The target is an HPt domain-containing protein from the Terrabacteria group, possibly one domain of it: MNLKECYKKLGGDYDEVLTRLYSEDMIRRFLIKFLNDGTYKLLLEKLEAQDYQEAFRAAHTLKGICDNLGLSNLRKSSSMLTEALRPGDPSEDLVVLRNQVCIDYEQAVAAIQALG

The starting design is a nanobody (VHH) of 125 residues: DVQLVESGGGLVQPGGSLRLSCAASGFTYSIDDMGWFRQAPGKEREFIGAIDWSTGSTYYAISERGRFTISRDNSKNTLYLQMNSLRPEDTAVYYCAAVEFDSDLRRGGSLTIYWGQGTLVTVSS

Structure prediction before any mutation:
Amino acid sequence: MNLKECYKKLGGDYDEVLTRLYSEDMIRRFLIKFLNDGTYKLLLEKLEAQDYQEAFRAAHTLKGICDNLGLSNLRKSSSMLTEALRPGDPSEDLVVLRNQVCIDYEQAVAAIQALG
Amino acid sequence: DVQLVESGGGLVQPGGSLRLSCAASGFTYSIDDMGWFRQAPGKEREFIGAIDWSTGSTYYAISERGRFTISRDNSKNTLYLQMNSLRPEDTAVYYCAAVEFDSDLRRGGSLTIYWGQGTLVTVSS
Repeated sequence: MNLKECYKKLGGDYDEVLTRLYSEDMIRRFLIKFLNDGTYKLLLEKLEAQDYQEAFRAAHTLKGICDNLGLSNLRKSSSMLTEALRPGDPSEDLVVLRNQVCIDYEQAVAAIQALG
Repeated sequence: DVQLVESGGGLVQPGGSLRLSCAASGFTYSIDDMGWFRQAPGKEREFIGAIDWSTGSTYYAISERGRFTISRDNSKNTLYLQMNSLRPEDTAVYYCAAVEFDSDLRRGGSLTIYWGQGTLVTVSS
């Protein structure tokens, strides 16, 4: 799978990301760094611990990473979770929002791992 | 303010060698990668290679044929490009680039790329 096909699965704009990072080699490098980034794991740990202040910070960071790398499906779900965490109290929607982030994250990982 | 300052460009004969330097300063967050690009007259900017700043691992453009070696000096925050067996087609402006991946929650996970001013390398037959 090439980068253009990967970005279709990520929901992102390949041309925009190429403009930002200037080469496919750089894009591939930073997608691999994303696979090793600990923010997603931290988000899940803080949600499990009901540490919603730190969960908010992790969700917000994940959204930013996704924005810069063009992981637009995951950016959207992480943004929704970020907004749900912003007041500092959990809402009844947190389980649904967290589950969507997990789905989008797994799909992003699978797409990036399928790069040739 | 982030600054990347290239040096070491100049005129060299075919088959010669040249070492470029890029001094980095002013980063608010940790540098993830630093690398080299070049732009020949009338051509698009071309990736040469980069180094993961924390591990020292290098990676090069698929088209790179092994004449160029990237290294660093952590104590000076300096990136190097060793160019050997230079050819006239290597004539270009060589640019240093740095990628700052901000996982600090203050900026929401920004990824920013910074560029130096460029240094001209001329390989004259």

The site is mostly helical. Target R29 and K33 form salt bridges with binder D33 in CDR1 and D52 in CDR2, while the neighboring target F30 lies against side chains from CDR1 and CDR3. CDR3 also extends along target R57, T61, I65 and N68, and the framework aromatics F37, F47 and W115 cover target Y22, S23 and D25. Residues are numbered sequentially along each chain, without an antibody numbering scheme. Every structure and binding outcome described here comes from computation rather than experiment.

Trial 1, L111S in CDR3, ranks far worse than the starting design, which remains the parent, meaning the best design so far and the one each mutation is made on. The leucine rests against target F30 and N68, whereas the serine variant cannot be placed on the target with confidence. A small polar side chain probably cannot replace the nonpolar surface that leucine offers, though there is no reliable structure to confirm this.

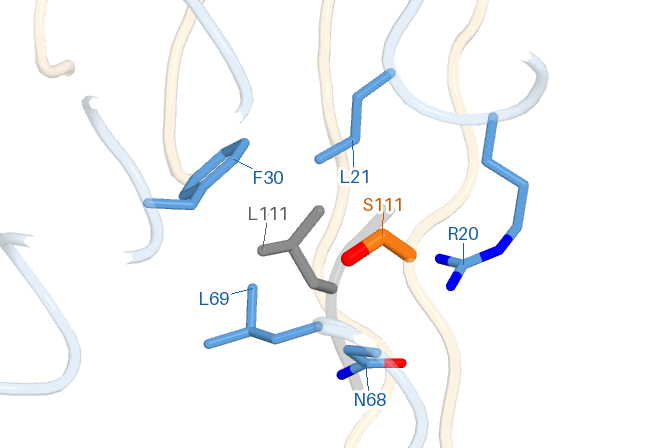
L111S is shown with the old side chain in gray, the new one in orange, and target R20, L21, F30, N68 and L69 in blue. Throughout, dashed lines are the polar contacts of just the one model drawn; the description keeps to bonds found in a majority of the models.

In trial 2, G108H in CDR3 leaves predicted binding essentially unchanged, and the parent is kept. The glycine only grazes target H60, T61, G64 and I65, while the histidine settles against H60. There appears to be room for a side chain here, but the added contact brings no clear benefit.

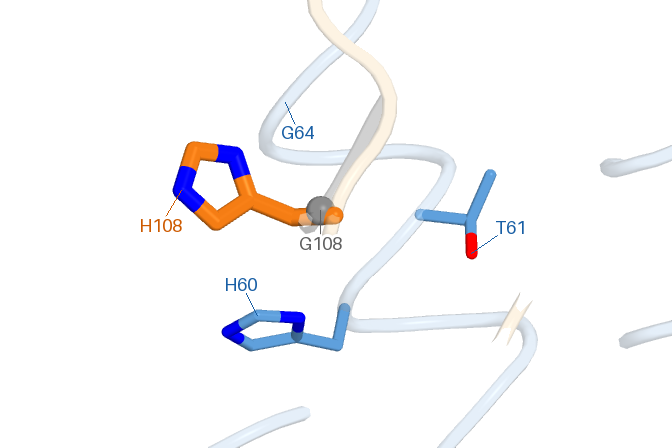
G108H is shown beside target H60, T61 and G64.

Trial 3 makes Y59F in CDR2, which ranks about level with the parent and is not carried forward. The tyrosine lies against target R29, and the phenylalanine keeps that contact while also meeting target D25. The two side chains differ only by a hydroxyl, so that group seems to contribute little in this parent.

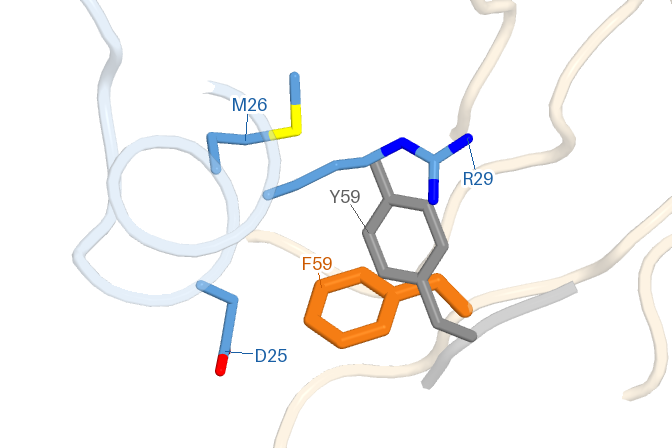
Y59F is shown with target D25, M26 and R29.

With F101L in trial 4, predicted binding is improved, and the variant becomes the parent. This CDR3 position changes partners: phenylalanine contacts target I65, while leucine contacts target F30. Binder L111 also picks up target L21. The smaller, branched side chain may fit the nonpolar surface around F30 more easily and let the rest of the loop settle.

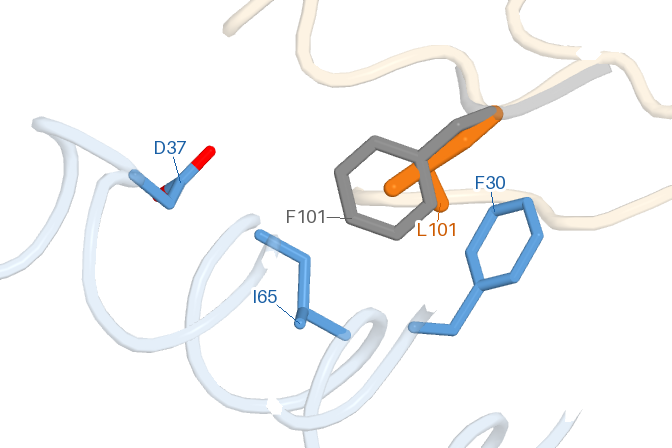
F101L is shown among target F30, D37 and I65.

Trial 5, G108E, is disfavored by the calculation and is dropped. Where the glycine makes only glancing contacts, the glutamate leans on target H60, and binder L105 loses its contact with target R57. Histidine reaches the same H60 without a penalty in the earlier parent, so the negative charge is a likelier cause than the mere presence of a side chain.

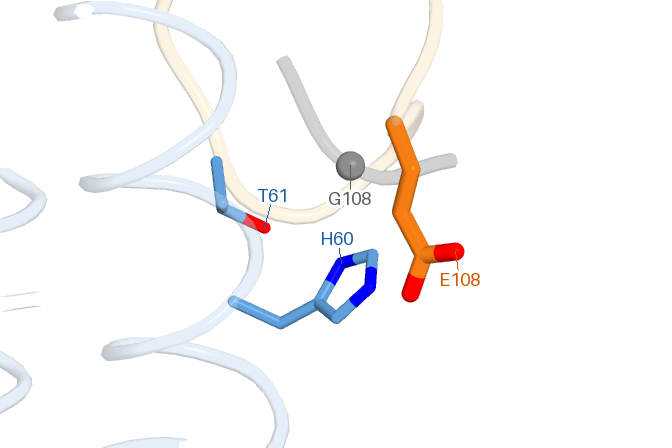
G108E is shown next to target H60 and T61.

L111Q, in trial 6, brings a large predicted loss. In the parent the leucine sits against target L21 and N68, and with glutamine no dependable binding arrangement emerges. Glutamine is much closer to leucine in size than serine is, yet both fare badly. This suggests that the position needs hydrophobic character, and that bulk alone is not enough.

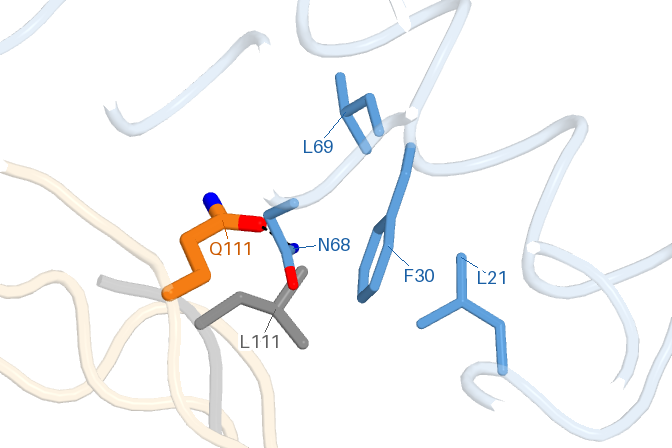
L111Q is shown with target L21, F30, N68 and L69.

Trial 7 introduces D102V in CDR3, and predicted binding is much stronger. The aspartate has no consistent target partner and the valine only brushes target I65, so the main changes lie elsewhere. Binder S103 gains a hydrogen bond to target T39, and binder D104 and L111 gain backbone hydrogen bonds to target T61 and N68, respectively. In exchange, binder D52 loses its salt bridge to target K33, binder L105 leaves target T61, and binder G109 gives up its backbone hydrogen bond to target N68.

The effect is probably indirect: replacing an unpaired charge with a beta-branched residue may favor a loop shape that better suits the helices. The parent now carries F101L/D102V.

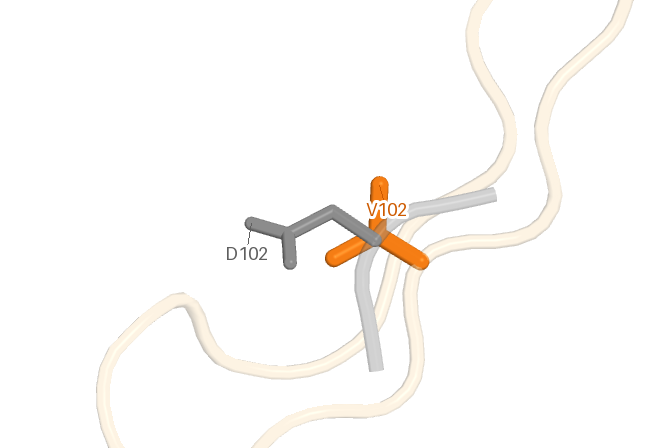
D102V is shown alone, with no target residue close enough to be drawn.

In trial 8, D33N in CDR1 ranks far worse. The aspartate forms a salt bridge with target R29 and lies against target F30, while the asparagine only skims these two and target K33. Binder D32 and L101 also lose F30, and binder I113 shifts from target Y22 to L21. A restored salt bridge between binder D52 and target K33 does not compensate. Because asparagine has nearly the same shape as aspartate, the charge is probably what holds this region in place.

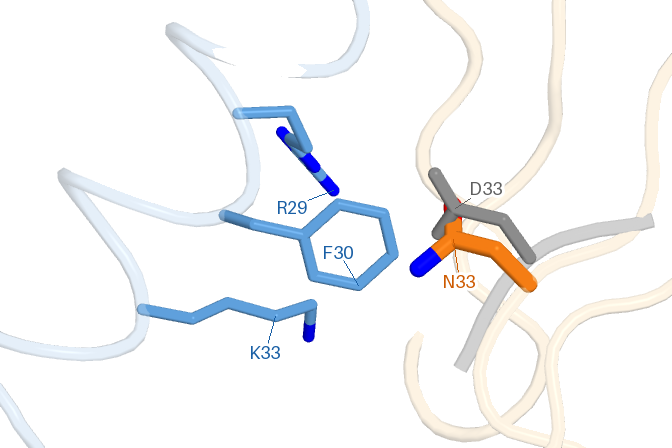
D33N is shown facing target R29, F30 and K33.

Predicted binding is reduced by S103T, the CDR3 mutation of trial 9. The serine hydrogen-bonds to target D37 and T39. Threonine keeps the bond to D37 and presses against both D37 and target I65, but the bond to T39 disappears, as does the backbone bond from binder D104 to target T61. Contacts gained by binder D52, L105 and I113 do not offset this. The extra methyl group may push the loop out of its best hydrogen-bonding geometry, and the parent keeps its serine.

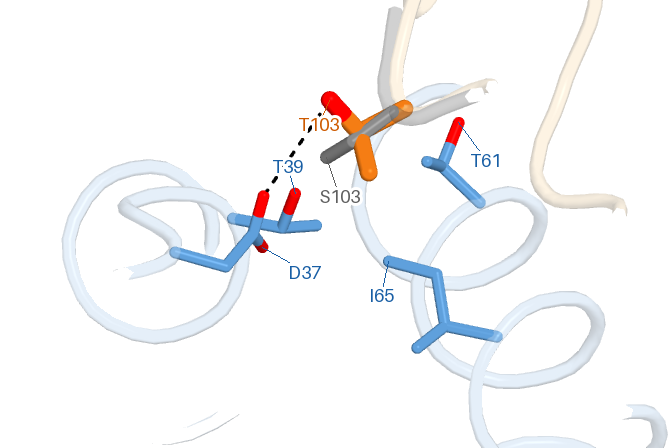
S103T is shown with target D37, T39, T61 and I65.

Trial 10, D32E in CDR1, is strongly disfavored by the calculation. Aspartate and glutamate both contact target F30 and K33, and both form a salt bridge with K33, so the contacts do not explain the result. The longer side chain may pay a cost in strain or flexibility to reach the same partners. Whatever the cause, keeping the charge is not sufficient.

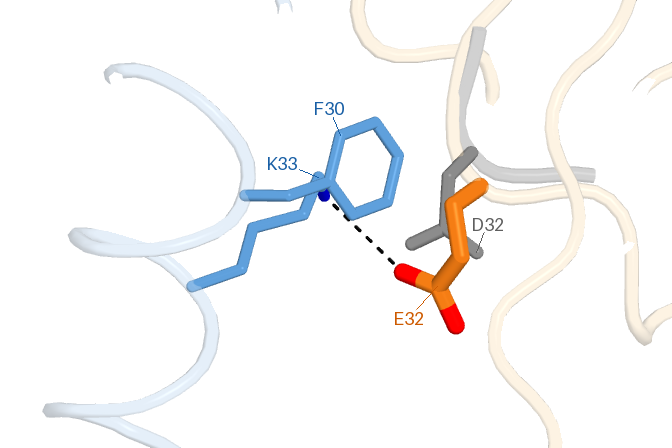
D32E is shown against target F30 and K33.

For L105Y in trial 11, predicted binding is much weaker. This CDR3 leucine nestles among target L42, R57 and A58, of which the tyrosine retains only R57. Binder S103 also loses its hydrogen bond to target T39, and target K33 lets go of binder D32 and pairs with binder D52. The large ring probably cannot enter the space that leucine fills, and the misfit may spread as far as CDR1.

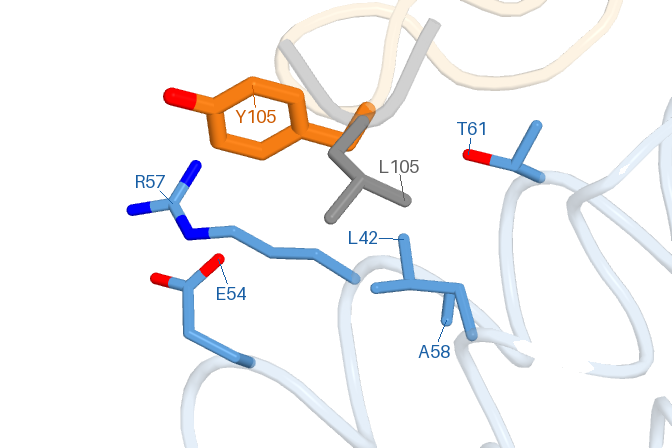
L105Y is shown among target L42, E54, R57, A58 and T61.

Trial 12 places L105E at the same position, and it ranks far below the parent. Glutamate likewise keeps only target R57, and forms no salt bridge with it despite the opposite charge. Binder S103 loses its hydrogen bonds to target D37 and T39, and binder D32 no longer lies against target K33. Both replacements give up target L42 and A58, which suggests that this spot calls for a compact aliphatic side chain.

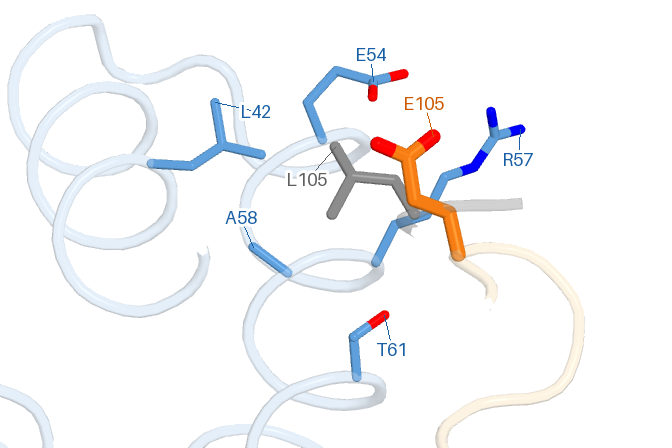
L105E is shown with target L42, E54, R57, A58 and T61.

In trial 13, D104T in CDR3 produces a large predicted loss. The aspartate residue makes a backbone hydrogen bond to target T61, whereas the threonine has no lasting contact. Binder S103 loses its bond to target D37, and binder D32 loses its hold on target K33, although binder D52 gains K33 and binder I113 gains target L21. A backbone contact can still depend on the side chain, and the branched threonine may prefer a local conformation that disrupts it. The parent remains F101L/D102V.

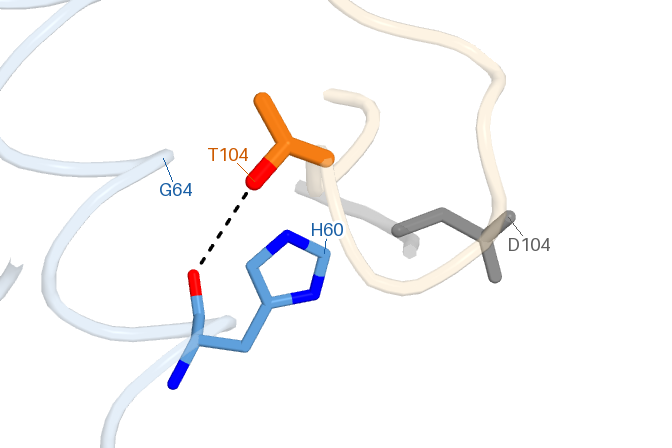
D104T is shown near target H60 and G64, with the old binder laid onto the new pose.

Trial 14, T28L in CDR1, ranks better and joins the parent. Neither threonine nor leucine touches the target consistently, and the contact that appears is elsewhere, between binder L101 and target K33. A subtle adjustment of CDR1 and the nearby CDR3 is possible, but the contacts offer no direct explanation.

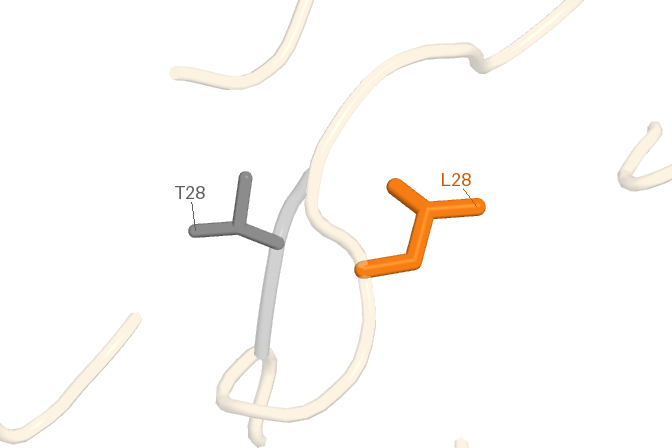
T28L is shown with the old binder laid onto the new pose and no target residue near enough to be drawn.

With Y59K in trial 15, predicted binding is greatly reduced, and the tyrosine stays. In this parent the ring spans target D25, M26 and R29, while the lysine scarcely reaches D25 and R29. Binder D52 loses both its packing and its salt bridge with R29, and the salt bridge to target K33 passes from binder D32 to D33. New contacts from binder S103 and I113 do not make up the difference. Since phenylalanine is tolerated in the starting design, the likely causes are the missing ring, a positive charge beside target R29, or both.

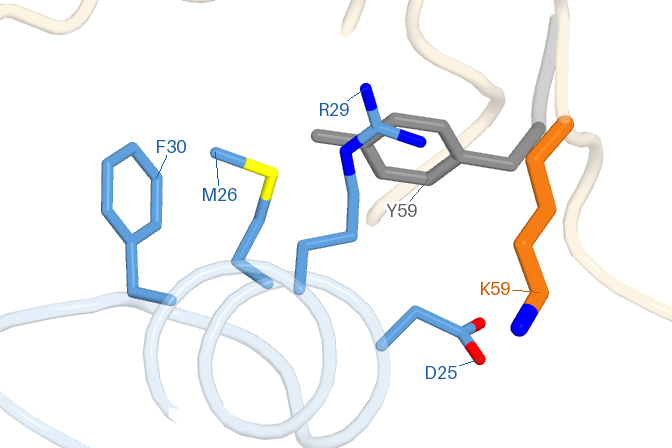
Y59K is shown with target D25, M26, R29 and F30.

The best design overall is the trial 14 variant, T28L/F101L/D102V, which ranks far better than the start and has a confidently predicted interface. Its sequence is: DVQLVESGGGLVQPGGSLRLSCAASGFLYSIDDMGWFRQAPGKEREFIGAIDWSTGSTYYAISERGRFTISRDNSKNTLYLQMNSLRPEDTAVYYCAAVELVSDLRRGGSLTIYWGQGTLVTVSS

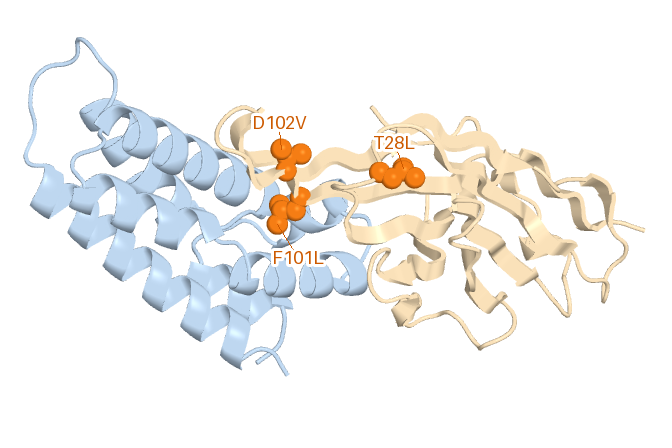
The whole final complex is shown with the target in pale blue, the binder in pale orange, and the side chains that differ from the start as orange spheres.

The predictions favor a binder that meets target R29 and K33 with short acidic side chains and surrounds target F30 with nonpolar ones. Binder D33 and D52 pair with R29, binder D32 pairs with K33, and binder V99, L101 and L111 gather around F30. Leucine ranks above phenylalanine at 101, and an aromatic ring suits binder position 59, alongside target R29. Binder F37, I113 and W115 cover target Y22, and binder F47 meets target S23 and M26, but these positions, like D52 and V99, are untested.

Along the rest of CDR3, the calculation favors serine at 103 for hydrogen bonds to target D37 and T39, aspartate at 104 with its backbone bond to target T61, and leucine at 105 against target L42, R57 and A58. It also prefers binder V102 and L28, although they make little or no direct contact. The changes it disfavors in the binder are polar residues at 111, a bulky ring or an acid at 105, threonine at 103 or 104, lysine at 59 and glutamate at 108. Even conservative changes to the CDR1 aspartates are best avoided, since neutralizing D33 or lengthening D32 each brings a large predicted loss.